# Fitting a minibinder to uteroglobin

The surface of uteroglobin that this binder covers is mostly helical and hydrophobic, lined with phenylalanine, leucine, isoleucine and methionine and bordered by charged residues. The 80-residue binder starts out with its second and third helices lying against it.

Target sequence: MFMHPGASAEICPSFLEVIKTLFMGTPSNYEAAMEPFSPDQDMSEAGAQLKMMVDTLPQKARDSIMKLLEKIIKSSLCN

Starting binder: DVKKLIKLIKKLFKKDGPFGKQAAKFLIAAFKIAAEEGDEVALKALKLLFYRFLYESAIRKGDKKLQKEAEKELKELLKN

Backbone model:
């Protein structure tokens, strides 16, 4: 019979999976990760273009973002 | 600089449902951490991510003003 008030401020694990697949996954992995959010066609198409842009980023930029993602996960931003 | 970007993120994502709320929380946390650590590579990549998403969303919703604004920011980022 209790609720931790701070839990509502966390980034959802489902969204973290979207970010992980965006930078590390295939386009199919990314699309699957987006399904829990029920994207409409406009969002799905925008996301596909975003995925294409991310896949063209230099490895150094992708590595920097992945290090940052690991820090966000470790900081308990999403339980 | 990062503070102004954080305010823009909050303004633009406040009504986007569960995905938009999570995206705003992620971007804000990411910008704060990257800025705190002085990670300029991460800051540039995060800005590219944010403005590319805005650009694509604006095109599909027919928002010409937001499209032009996002396009300007993307061109500036890619110039360097």
């Amino acid at each position: 019979m209790f609720m931790h008030p701070g839990a509502s401020a966390e980034i959802c694990p489902s969204f973290l999976e979207v970010i992980k697949t965006l930078f590390m996954g295939t386009p199919s992995n990314y699309e699957a990760a987006m399904e829990p959010f029920s994207p409409d066609q406009d969002m799905s198409e925008a996301g596909a273009q975003l995925k294409m842009m991310v896949d063209t980023l230099p490895q150094k930029a992708r590595d920097s973002i992945m290090k940052l993602l690991e820090k966000i996960i470790k900081s308990s931003l999403c339980n | 600089d990062v503070k102004k970007l954080i305010k823009l993120i909050k303004k633009l994502f406040k009504k986007d449902g569960p995905f938009g709320k999570q995206a705003a929380k992620f971007l804000i946390a990411a910008f704060k951490i990257a800025a705190e650590e002085g990670d300029e590579v991460a800051l540039k990549a995060l800005k590219l991510l944010f403005y590319r998403f805005l650009y694509e969303s604006a095109i599909r919703k027919g928002d010409k003003k937001l499209q032009k604004e996002a396009e300007k920011e993307l061109k500036e980022l890619l110039k360097n």

All structures and outcomes here are computed, so treat them as plausible predictions that no measurement has checked. Substitutions are always in the binder, and each variant is built on and compared with the reference, the best design so far.

## 1. A30→V + A42→Y

A30 on helix 2 grazes target L68 and I72, and A42 on helix 3 grazes target S64, I65 and L68. My guess from the model is that the pair weakens binding greatly. No reliable bound structure emerges. The larger side chains may crowd the target helix, but neither can be blamed alone.

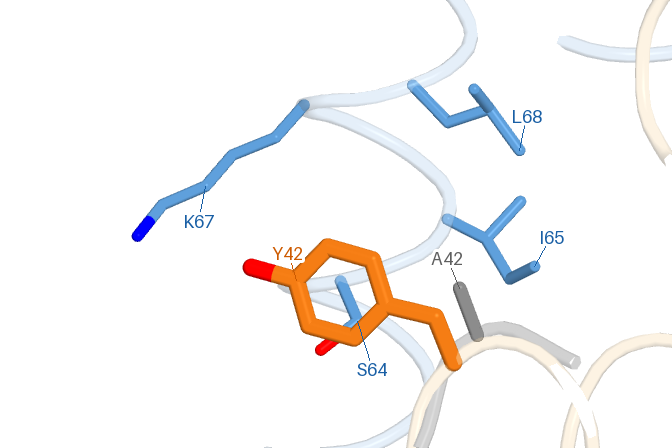
A42→Y overlaid on the reference pose, with the old side chain gray, the new one orange, and target S64, I65, K67 and L68 blue. Each close-up shows one of several predicted models, with close polar atoms joined by dashes; the text counts only contacts that most of the models share.

## 2. D39→M

D39, in the loop between helices 2 and 3, only brushes target S64. Predicted affinity drops sharply, and the model cannot place the binder with confidence. So faint a contact hardly explains this; perhaps aspartate helps shape the loop.

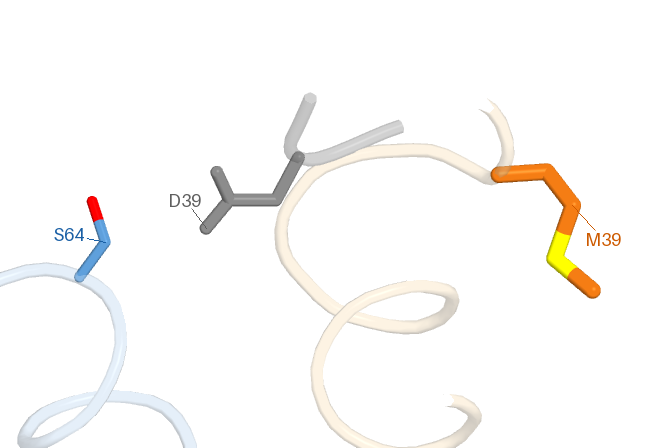
D39→M overlaid on the reference pose, beside target S64.

## 3. S57→I

S57 on helix 3 just reaches target A46. S57→I is predicted to strengthen binding, and this becomes the reference. Isoleucine settles against target A46, while binder F53 gains target M43 and binder K61 forms a salt bridge with target D42. Binder R60 loses target A46. A nonpolar side chain probably covers the alanine's methyl group better than serine does.

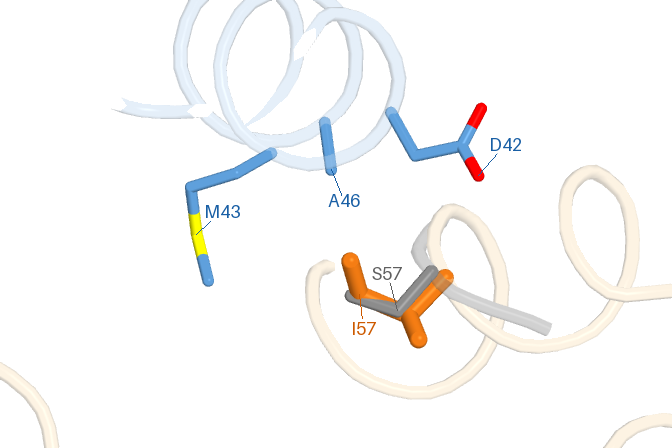
S57→I with target D42, M43 and A46.

## 4. L48→M

L48 on helix 3 rests on target M53. Given L48→M, the model expects essentially unaltered binding, so leucine stays. Methionine keeps the same partner, suggesting that either hydrophobic side chain serves.

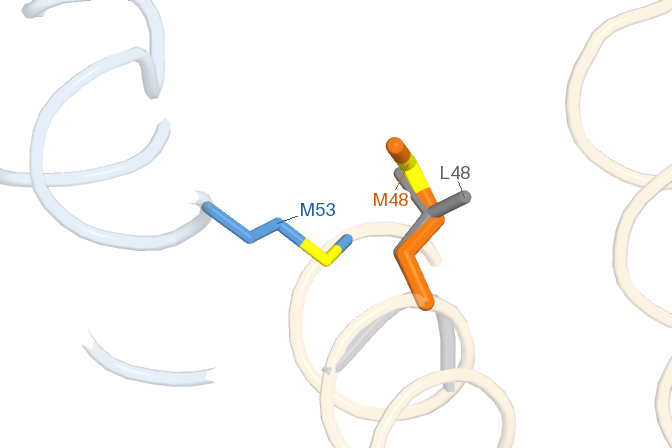
L48→M with target M53.

## 5. L49→M

L49 on helix 3 sits among target F23, L50, M53, V54 and L57. With methionine in place, the binder is predicted to hold about as before, and the reference stands. M49 loses target L57 but keeps the rest, so this greasy patch seems to accept different shapes.

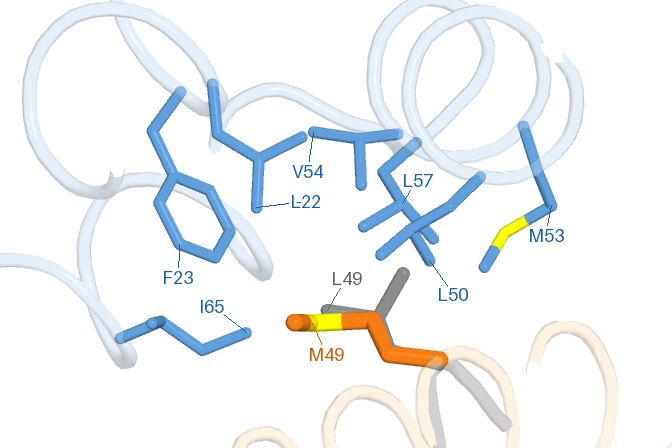
L49→M with target L22, F23, L50, M53, V54, L57 and I65.

## 6. V41→A + K61→E

At opposite ends of helix 3, V41 contacts target K60, A61 and S64, and K61 pairs with target D42. The expected effect is much weaker binding. Binder A41 retains only target A61, and E61 has no stable partner. Binder R52 also loses its hydrogen bond to target Q49, and F53 leaves target M43 and A46. Reduced packing and repulsion from target D42 could both contribute.

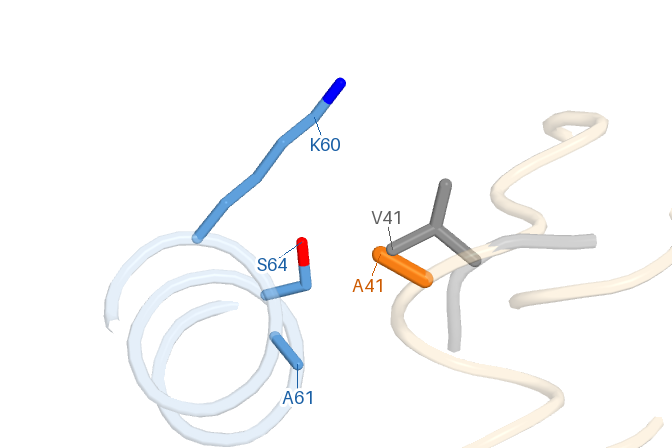
V41→A with target K60, A61 and S64.

## 7. F26→R + D39→E

F26 on helix 2 nestles among target F15, I19, L69, I72 and L77, while loop residue D39 skims target S64. I read the prediction as far weaker binding, with no dependable bound arrangement. Burying arginine among hydrophobic residues is probably costly, but position 39 has already looked sensitive, so either change may be responsible.

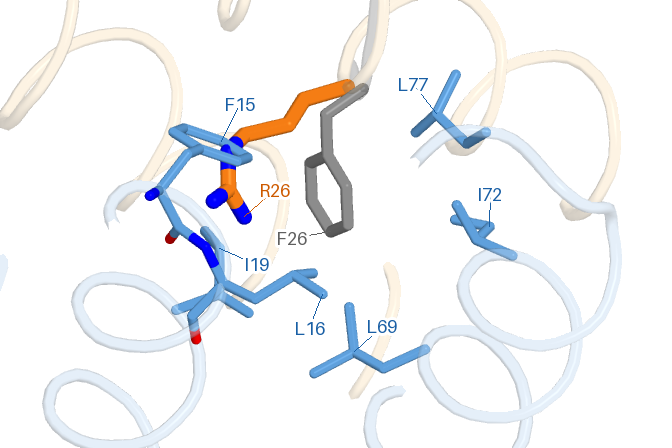
F26→R overlaid on the reference pose, with target F15, L16, I19, L69, I72 and L77.

## 8. A23→L

A23 on helix 2 lies against target F15. Predicted affinity stays about the same, so alanine is kept. Leucine still meets target F15, and binder Q22 gains hydrogen bonds to the backbone of target E10 and C12. However, binder P18 loses target I11 and F26 loses target L69, so gains and losses may cancel.

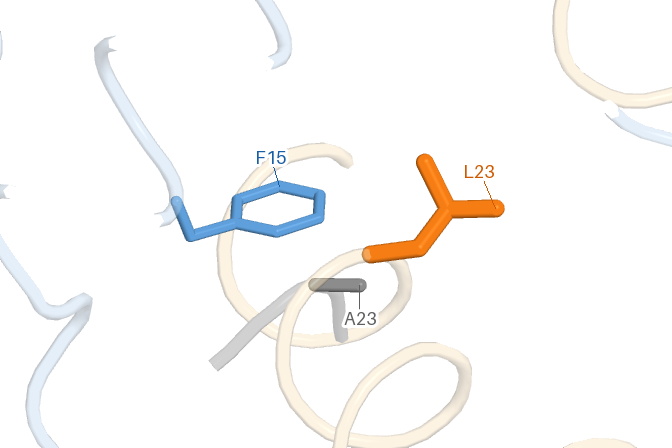
A23→L with target F15.

## 9. I33→Y + A42→F

I33 on helix 2 contacts target L68, and A42 contacts target S64. Together these substitutions weaken modelled binding. Y33 reaches target L68 and K71, and F42 spreads over target S64, I65 and L68. Meanwhile binder E37, V41 and A45 lose packing against target K71, A61 and I65, respectively. Added bulk may be propping the surfaces apart.

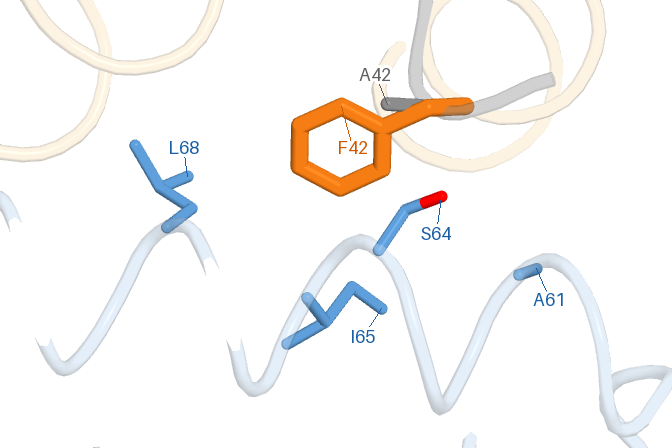
A42→F with target A61, S64, I65 and L68.

## 10. I33→Y

Here I33, which leans on target L68, changes alone. The model expects little difference in binding, and the reference is retained. Tyrosine shifts to target K71, I72 and S75, hydrogen bonding to the serine, while binder L46 loses target L68. This points to A42→F, alone or combined with tyrosine, as the problem in variant 9.

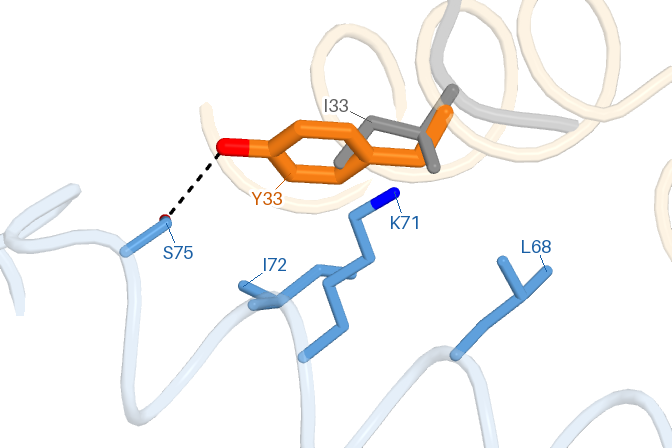
I33→Y with target L68, K71, I72 and S75.

## 11. I33→L + L49→V

I33 touches target L68, and L49 touches target F23, L50, M53, V54 and L57. With both replaced, the binder is predicted to bind more tightly and becomes the new reference. L33 adds target K71, V49 keeps only target F23 and L50, and binder L46 loses target L68. The helices may seat more comfortably despite valine's shorter reach, though neither substitution can be credited separately.

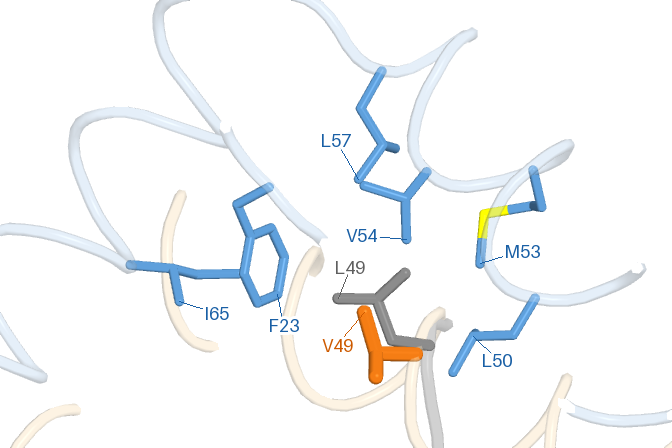
L49→V with target F23, L50, M53, V54, L57 and I65.

## 12. V2→L

V2 on helix 1 has no lasting contact with the target. The computed effect of V2→L is stronger binding, so it is carried forward. Leucine has no steady partner on the target either, leaving the gain unexplained by contacts. Better packing within the binder is one possibility.

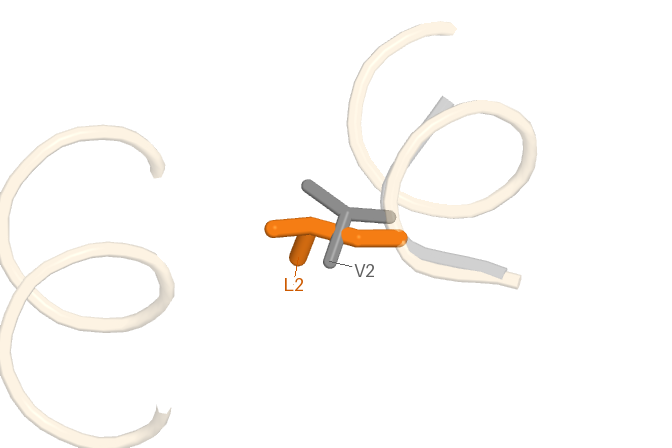
V2→L, with no target residue near enough to draw.

## 13. F50→Y

F50 belongs to helix 3 but does not consistently touch the target. Going by the model, my guess is that F50→Y weakens binding. Tyrosine gains no contact, so the interface offers no explanation. Its hydroxyl might be unwelcome within the binder's own fold.

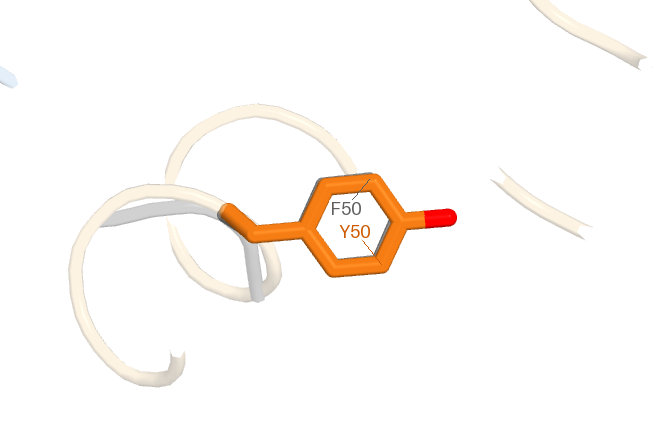
F50→Y, with no target residue within drawing range.

## 14. A23→M

A23 still sits against target F15. Predicted affinity for A23→M goes down. Methionine touches target F15 and I19, and binder I57 gains target M43, but binder P18, K25 and F26 lose target I11, L77 and F15, respectively. Since leucine is tolerated in an earlier reference, I suspect methionine's longer reach, which may displace F26, more than its bulk.

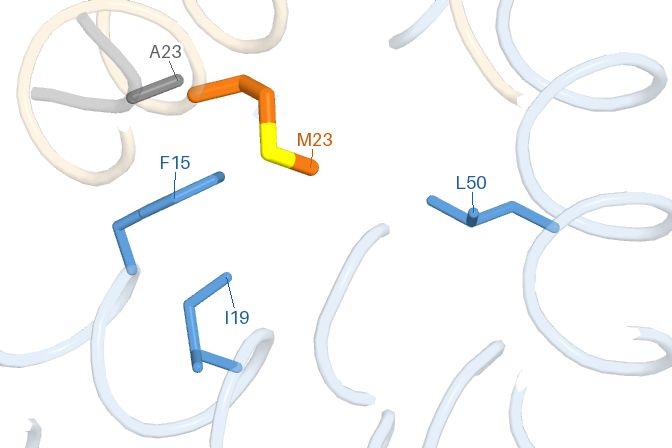
A23→M with target F15, I19 and L50.

## 15. D16→E + A23→M

Loop residue D16 lightly touches target M43, and A23 meets target F15. This pair is predicted to weaken binding. E16 now lies against target M43 and M23 again adds target I19, but binder P18, K25 and I57 lose target I11, L77 and A46, respectively. Glutamate apparently fails to offset the methionine.

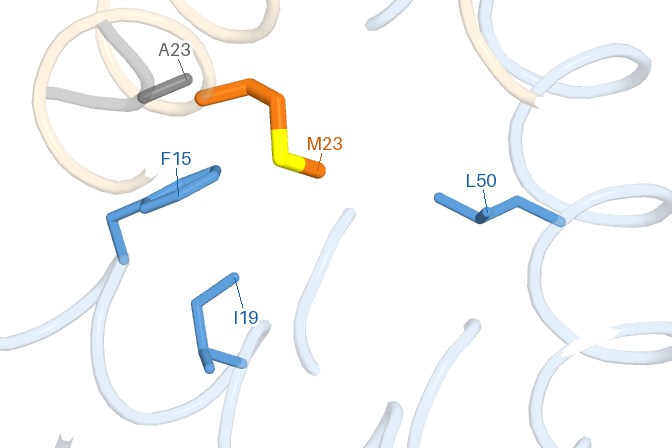
A23→M in the paired variant, with target F15, I19 and L50.

## 16. K25→I

K25 on helix 2 lies along target loop residue L77. Given K25→I, expected binding is much the same, so lysine remains. Isoleucine scarcely reaches target L77, binder A42 loses target L68, and binder Q22 gains a hydrogen bond to the backbone of target C12. Extra hydrophobicity seems to buy little here.

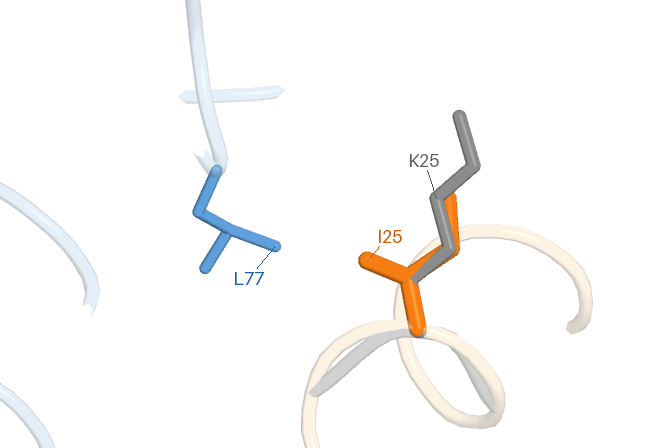
K25→I with target L77.

## 17. A29→K + L78→Y

A29 on helix 2 contacts target I72, while L78 on helix 4 has no regular target partner. Predicted binding gets neither clearly stronger nor weaker, and the pair is not kept. K29 retains target I72, presumably through its hydrocarbon stem, and Y78 grazes target M53. Binder Q22 gains a backbone hydrogen bond with target C12, perhaps offsetting the contacts that binder P18, K25 and L48 lose with target I11, L77 and M53.

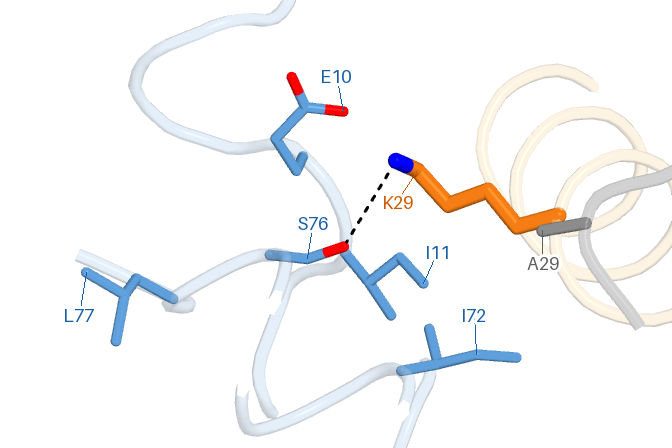
A29→K with target E10, I11, I72, S76 and L77.

## What uteroglobin wants from a binder

The best design is variant 12, carrying V2→L + I33→L + L49→V + S57→I. Its predicted binding is far better than the starting binder's, and its interface is modelled with confidence.

Final binder: DLKKLIKLIKKLFKKDGPFGKQAAKFLIAAFKLAAEEGDEVALKALKLVFYRFLYEIAIRKGDKKLQKEAEKELKELLKN

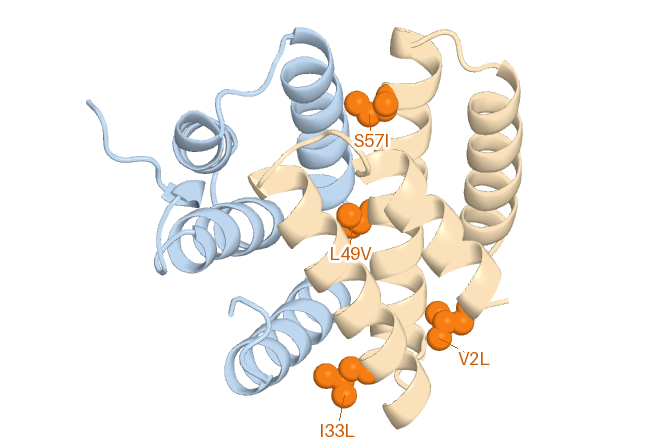
The final complex, with the target pale blue, the binder pale orange, and side chains that differ from the start as orange spheres.

The predictions favor a hydrophobic face across helices 2 and 3. Aromatic F19 and F26 cover the region around target F15, and F53 covers target M43, A46 and L50. Aliphatic side chains fill in around them: L33 on target L68, V41 on target A61, V49 on target F23 and L50, and I57 on target A46. At the edges they favor complementary charges, with binder E37 facing target K71, and R60 and K61 facing target E45 and D42.

The predictions argue against methionine at binder position 23, replacing D39, and probably aromatics at 42. Charging position 26, shrinking V41 and reversing the charge of K61 also look risky, though each appears only in a pair. Positions outside the interface matter too, with the model preferring leucine at 2 and phenylalanine at 50. Extra contacts from a larger side chain are a poor guide, because they often come as its neighbors lose theirs.